Scientist: How does a nanobody grip a site made of exposed strand backbone, greasy side chains and a scattering of charges?

Colleague: It has to satisfy backbone hydrogen bonds while fitting the side chains around them. The target here is the cell division protein FtsA from Chloroflexota. All the structures and outcomes we discuss are computational predictions, and none has been measured.

Scientist: Here are the sequences, each numbered straight along its chain.

Target: MKRRQIAAIDVGTSKICTVMADTENGDLRILGVGVVPSRGLQKGMVVNLNEAKEAIRESVSMAENCWL

Starting nanobody: QVQLVESGGGSVQAGGSLRLSCAASGNTSSLNTMGWFRQGPGKEREGVASILIRFDVTYYTDSVKGRFTISQDNAKNTIYLQMNSLKPEDTAMYFCAGSRKVILKPGIPSAWDYWGRGTQVTVSS

Backbone model:
Amino acid sequence: MKRRQIAAIDVGTSKICTVMADTENGDLRILGVGVVPSRGLQKGMVVNLNEAKEAIRESVSMAENCWL
Amino acid sequence: QVQLVESGGGSVQAGGSLRLSCAASGNTSSLNTMGWFRQGPGKEREGVASILIRFDVTYYTDSVKGRFTISQDNAKNTIYLQMNSLKPEDTAMYFCAGSRKVILKPGIPSAWDYWGRGTQVTVSS
């Protein structure tokens, strides 16, 4: 089966964590992890959308570039 | 429960455009991600595009980048897929999907909680 990638994201108030994974024959395999400081969030609410979007994309980029 | 209803499918010649819509109803506050999958004849269902509802962050599979645009209208609980420069290879049943999780790259269909019935897109040469 060909690789199918998923980027699962935990958007926290302090940190954003992205886990890059794929599935092979039903098993989940972790490919990389990206952790960055949260921006644009206060107490779980989006207070600056552009900052939050940038922080999320940074976390994803880190996960893509930091293969395990 | 969330219900997803697609519309906007049809037939078009290569190079043409179509816009798909997917309206969500029910417990829509539980949705963190919505997206589009497609399934061509004899092929596995594949992710096309996704959007993080709260953050308006988008993802596209490589084969559609630059041609397809996913967007949302939160007041209507609706996402759209604008499909430009259509190719015969884009012929497929297109499905709207929703997830309670925050998922940018869609992975496999089993990662998603809610599904529409699909709308057919046919691109002739």

How do they meet?

Colleague: The binder's CDR3 pairs with a target strand at Q5, A7 and I9. Its CDR2 lies against the helix carrying the target's K53, I56 and R57, and its framework E44 forms a salt bridge with the target's R4. Each mutant is compared with the template, the best design so far.

Scientist: Take K105R in CDR3. The binder's lysine hydrogen-bonds to the target's Q5, pairs backbones with A7, lies against Q5, I6, A7 and M20, and forms a salt bridge with E64. What does arginine do?

Colleague: It ranks far worse, and no reliable binding pose emerges. The charge is retained, so the broad guanidinium group probably fails to fit where the slim lysine does.

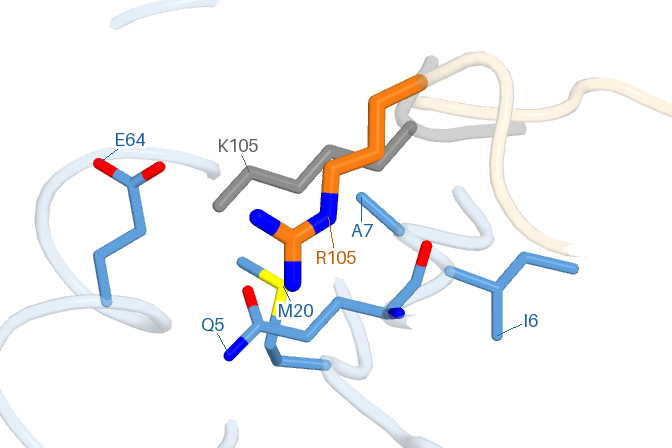
K105R laid onto the template's pose near Q5, M20 and E64, with the old side chain gray, the new one orange and target residues blue. Dashes in these pictures mark polar contacts in a single prediction; the text counts only contacts that most of the models share.

Scientist: The binder's V102 pairs backbones with the target's I9 and rests against it. What about V102G?

Colleague: That is predicted to be neutral, so valine stays. Glycine keeps the backbone bond but loses the packing, while the binder's L52 and F55 pick up the target's I56 and A52, respectively. The valine side chain seems to contribute little.

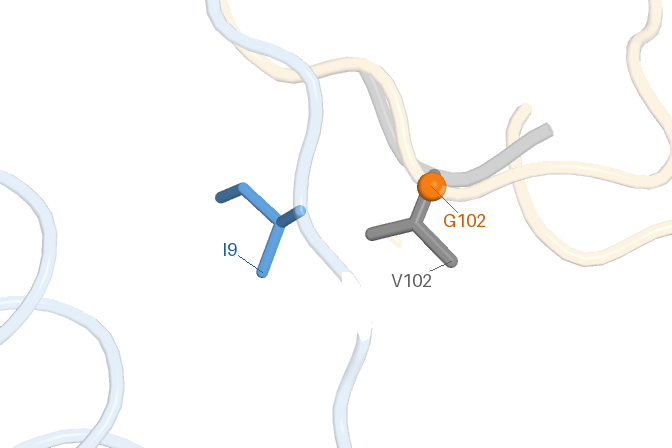
V102G beside the target's I9.

Scientist: Further along CDR3, I108 touches the target's R4 and T23. How does I108F fare?

Colleague: It ranks better and becomes the template. The ring gives up R4, keeps T23 and reaches I6, D22 and L28. A broad aromatic face probably covers this partly hydrophobic patch more fully.

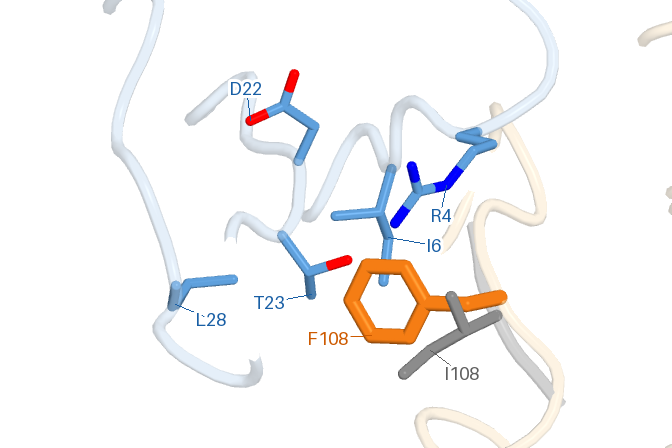
I108F with the target's R4, I6, D22, T23 and L28.

Scientist: In CDR2, F55 sits against the target's V11, V46 and I56. And F55I?

Colleague: The mutation is predicted to be strongly deleterious, leaving no trustworthy pose. Isoleucine is hydrophobic too, so this cluster seems to need the particular size and shape of the phenyl ring.

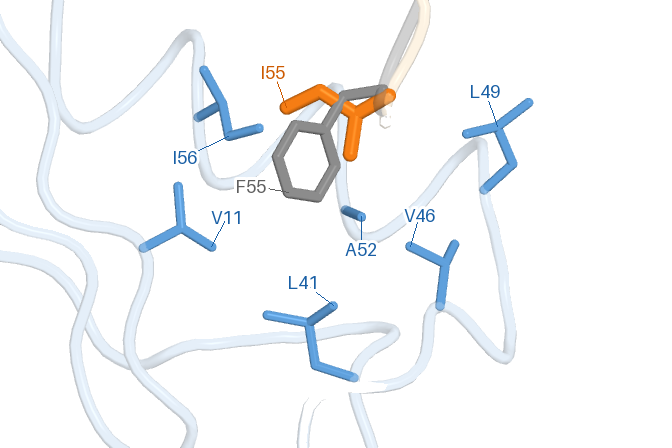
F55I overlaid on the template's pose near the target's V11, V46 and I56.

Scientist: In the current template, the binder's V57 contacts only the target's K53. What happens with V57L?

Colleague: Leucine is predicted to strengthen binding, and it joins F108 in the template. It spans K53, I56 and R57, and the binder's F55 gains the target's A52, although D56 loses its backbone hydrogen bond to K53. The longer side chain likely fits the helix surface better, where even lysine and arginine offer greasy stems.

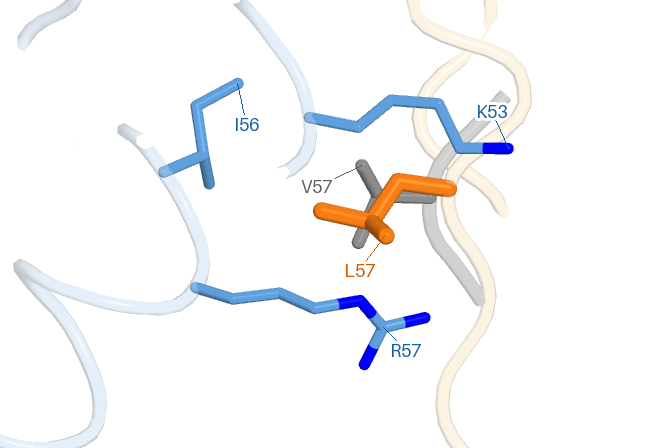
V57L against the target's K53, I56 and R57.

Scientist: R54, also in CDR2, hydrogen-bonds to the backbone of the target's G44. How about R54A?

Colleague: That mutant ranks much worse and has no dependable pose. Alanine cannot supply a side-chain hydrogen bond, which may be what anchors this edge of the interface.

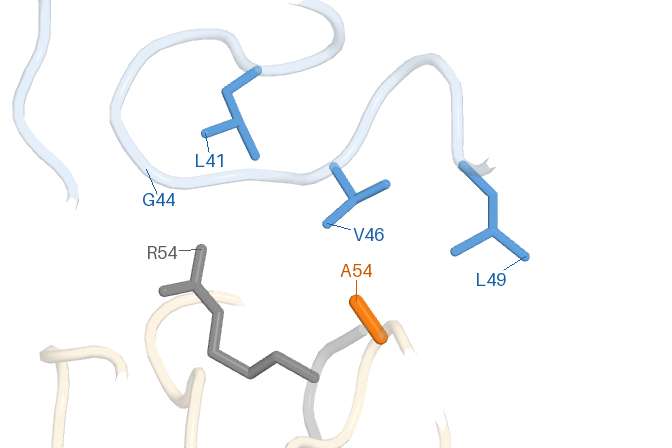
R54A near the target's L41, G44, V46 and L49.

Scientist: The binder's G107 pairs backbones with the target's Q5. What does G107T do?

Colleague: It is predicted to weaken binding sharply, and the complex cannot be placed with confidence. Glycine may allow a backbone shape or a close approach that branched threonine prevents.

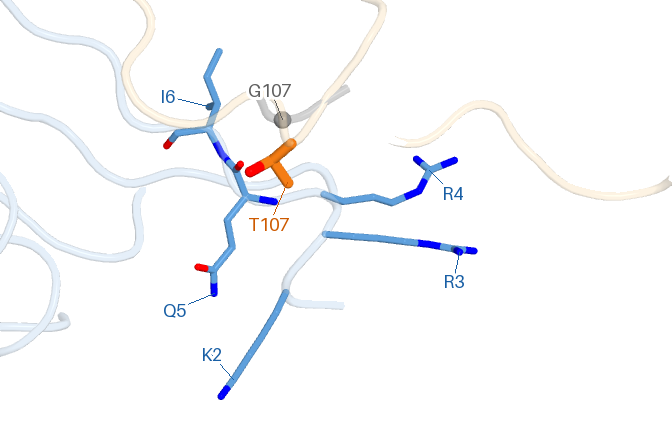
G107T laid onto the template's pose beside the target's R4, Q5 and I6.

Scientist: Now F55W together with P106F. The binder's F55 contacts the target's V11, V46, A52 and I56, while P106 only grazes Q5 and I6.

Colleague: The pair ranks far worse, with no convincing pose. Tryptophan might overfill the hydrophobic cluster, or losing proline might loosen CDR3. Neither mutation can be blamed individually.

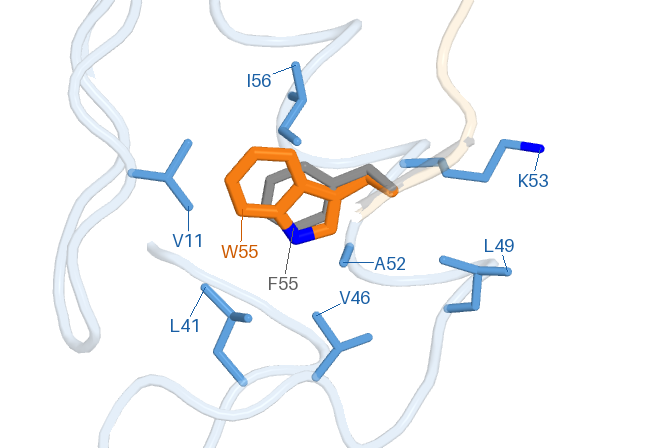
F55W from the double mutant, overlaid on the template's pose near the target's V11, V46, A52 and I56.

Scientist: A111 in CDR3 just brushes the target's I6. What about A111E?

Colleague: Glutamate is predicted to be highly deleterious. It does lie against I6, while the binder's F108 loses the target's D22. Those small shifts hardly explain the drop, but a carboxylate beside a hydrophobic residue may pay heavily for shedding water.

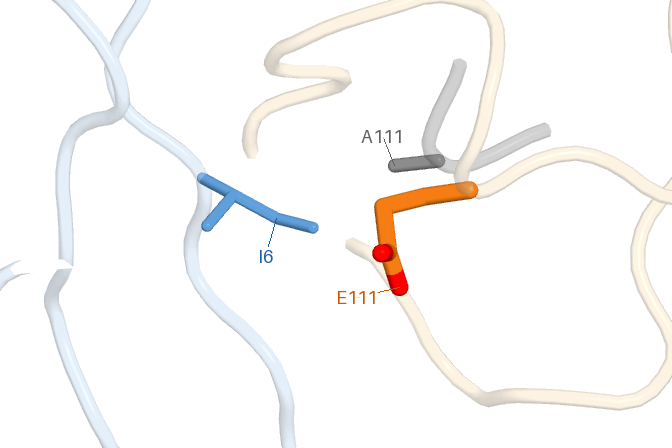
A111E next to the target's I6.

Scientist: Back to the binder's R54 and its bond to the target's G44 backbone. How does R54F rank?

Colleague: Far worse, without a credible pose. Phenylalanine has bulk but no hydrogen-bond donor in its side chain. Taken with alanine, this suggests that arginine's polar tip matters.

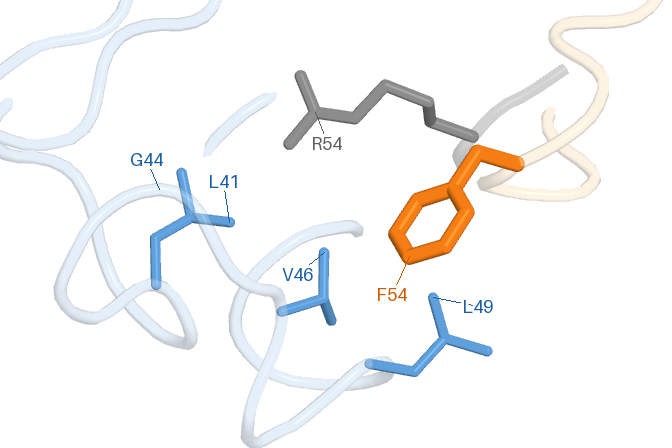
R54F near the target's L41, G44, V46 and L49.

Scientist: And K105M? The binder's lysine has those bonds to the target's Q5, A7 and E64, along with packing that extends to I6 and M20.

Colleague: Methionine is predicted to weaken binding. It still lies along I6, A7 and M20 and touches E64, but the salt bridge and the hydrogen bonds to Q5 and A7 are gone. Given the arginine result, the site appears to want both a slender chain and a charged tip.

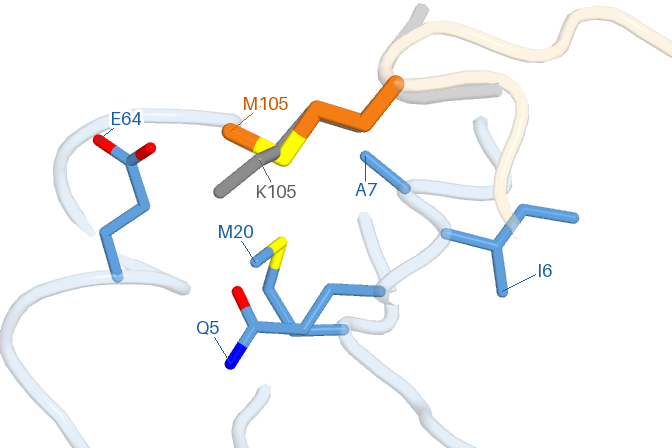
K105M among the target's Q5, I6, A7, M20 and E64.

Scientist: T58 in CDR2 starts out with a backbone bond to the target's R57, but has no consistent contact in this template. What does T58F do?

Colleague: The ranking is essentially unchanged, and threonine stays. The ring finds no lasting contact either, so its hydrophobic surface presumably has nothing to bury against.

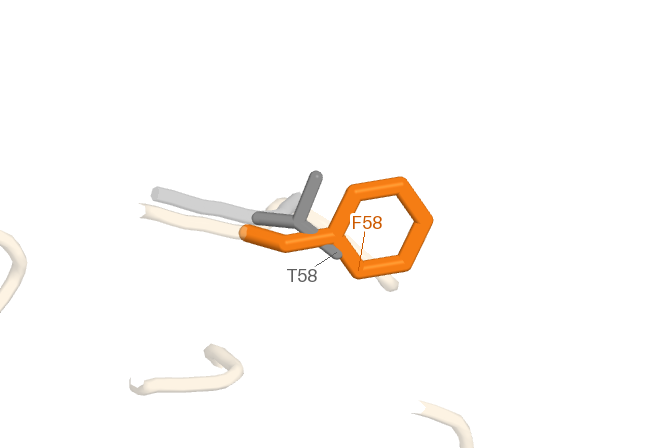
T58F, with no target residue close enough to be drawn.

Scientist: Consider R54W with D56E. The binder's R54 bonds to the target's G44, and its D56 now makes only glancing contact with K53.

Colleague: Together they are predicted to weaken binding greatly, and the pose becomes uncertain. That fits the other replacements of R54, though the glutamate's share cannot be separated out.

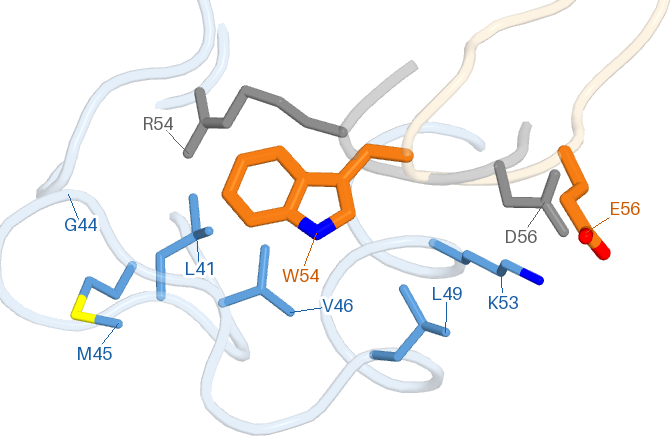
R54W and D56E with the target's G44, V46, L49 and K53.

Scientist: What about V102N with F108W? The binder's V102 pairs with and rests on the target's I9, while F108 covers I6, D22, T23 and L28.

Colleague: This combination is predicted to be beneficial, and both mutations enter the template. Asparagine keeps valine's contacts and adds a hydrogen bond to the I9 backbone. Tryptophan keeps the ring's contacts and extends to A21. Either could help, and this mutant cannot divide the credit.

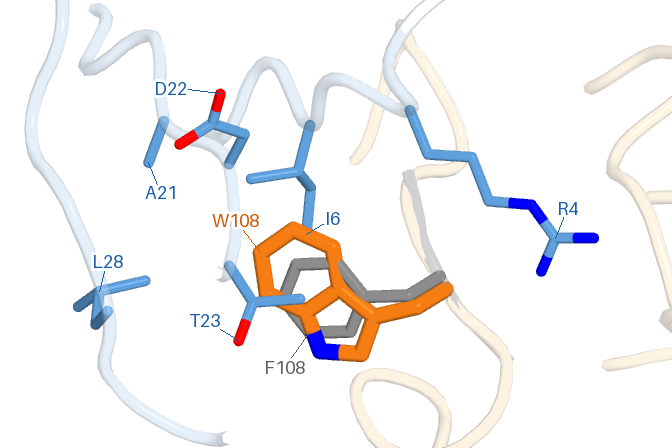
F108W from the double mutant, with the target's I6, A21, D22, T23 and L28.

Scientist: The binder's L57 spans the target's K53, I56 and R57. How does L57I compare?

Colleague: It ranks about the same, so leucine remains. Isoleucine holds K53 and I56 but misses R57, and the binder's W108 loses the target's A21. The helix seems to accept either shape, and those lost contacts apparently cost little.

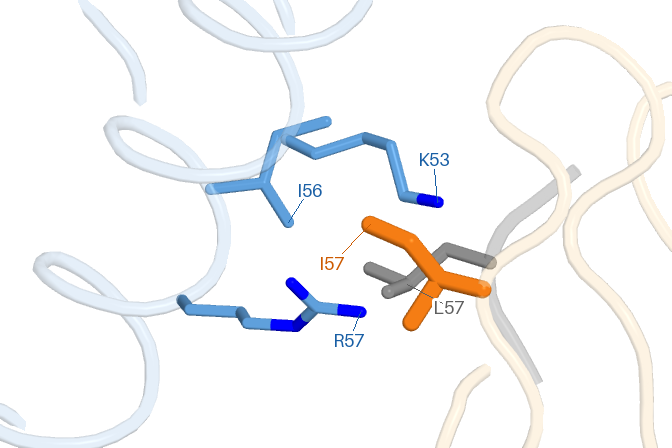
L57I against the target's K53, I56 and R57.

Scientist: In this template, L104 in CDR3 just pairs backbones with the target's A7. What happens with L104V?

Colleague: The mutant ranks much worse. Valine keeps that bond and touches A7 and V60, but the binder's N102 loses its extra bond to the target's I9, and K105 loses both its bond to Q5 and its packing there. Branching close to the backbone may nudge the paired strand out of position.

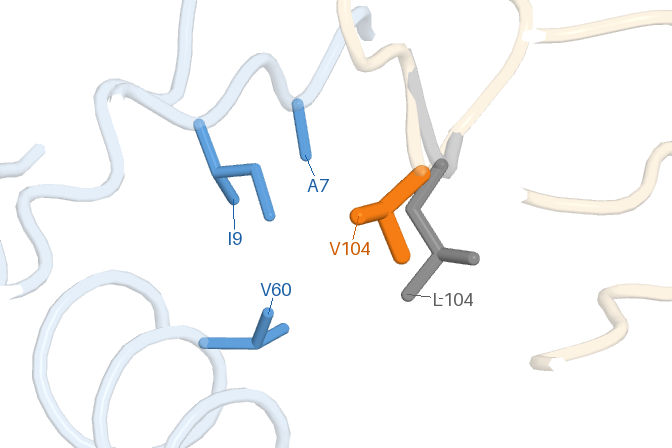
L104V near the target's A7, I9 and V60.

Scientist: And L104I with A111M? The binder's L104 has that backbone bond to the target's A7, and A111 lightly touches I6.

Colleague: They are predicted to be strongly deleterious. Isoleucine keeps the bond and contacts A7 and I9, and methionine contacts I6. Meanwhile the binder's N102 loses its extra bond to I9, K105 loses M20, and W108 loses A21. Isoleucine branches like valine, and methionine is bulky like glutamate, so either could be disturbing the loop.

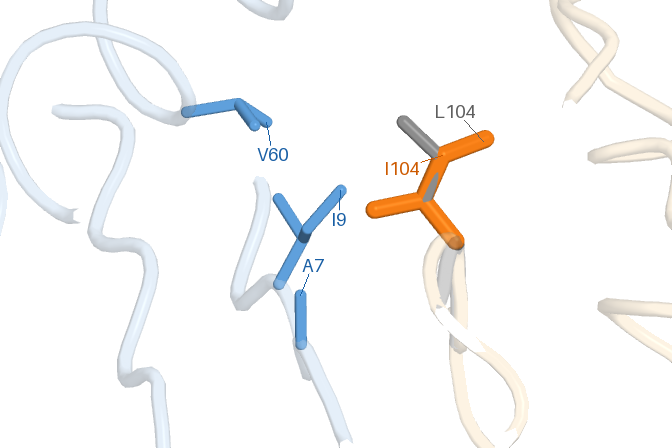
L104I from the double mutant, near the target's A7, I9 and V60.

Scientist: The binder's N102 pairs backbones with the target's I9, rests against it and makes that additional hydrogen bond. What does N102A do?

Colleague: It ranks worse, so asparagine stays. Alanine preserves the pairing and packing but lacks the extra bond. Since trimming valine to glycine makes little difference, the amide probably matters more here than bulk does.

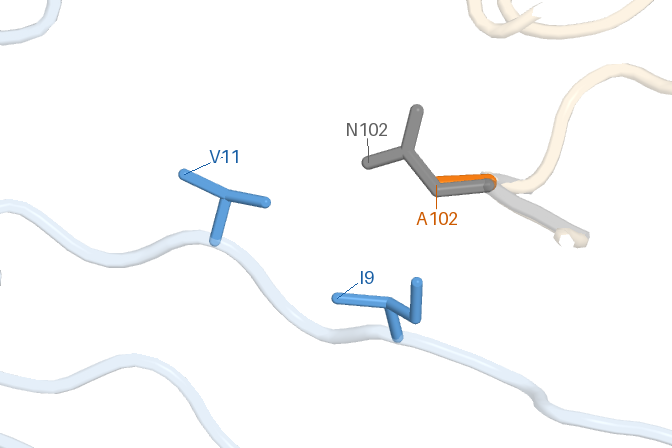
N102A beside the target's I9 and V11.

Scientist: Which design comes out best overall?

Colleague: The one carrying V57L, V102N and I108W. It ranks far better than the start, and its interface is predicted with confidence.

Final nanobody: QVQLVESGGGSVQAGGSLRLSCAASGNTSSLNTMGWFRQGPGKEREGVASILIRFDLTYYTDSVKGRFTISQDNAKNTIYLQMNSLKPEDTAMYFCAGSRKNILKPGWPSAWDYWGRGTQVTVSS

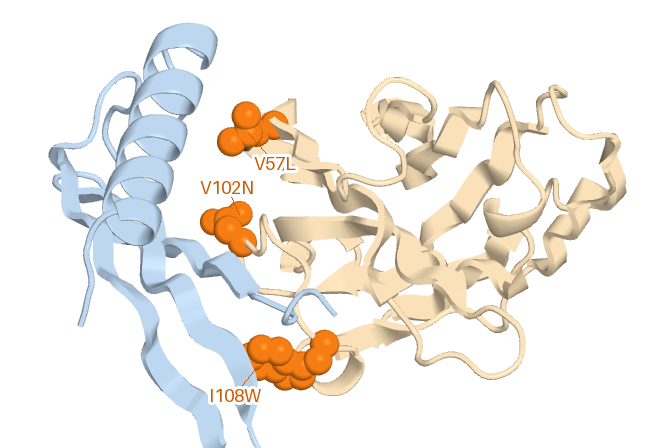
The final complex, with the target pale blue, the binder pale orange and the side chains that differ from the start as orange spheres.

Scientist: So what does this target want from a binder?

Colleague: The predictions favor a CDR3 that pairs with the target's Q5, A7 and I9. On the binder, that means asparagine at 102 for an extra hydrogen bond, leucine at 104, lysine at 105 reaching the target's E64, and glycine at 107. Position 108 suits a large aromatic over the target's I6, T23 and L28.

In CDR2, they favor arginine at 54 for the target's G44 backbone, phenylalanine at 55 for its hydrophobic cluster, and leucine or isoleucine at 57 against its helix. Phenylalanine at 58 adds nothing apparent.

They argue against replacing the binder's R54, F55 or G107, branching near the backbone at 104, or putting glutamate at 111. Even swaps that look conservative, such as arginine for lysine at 105, can be costly in these models.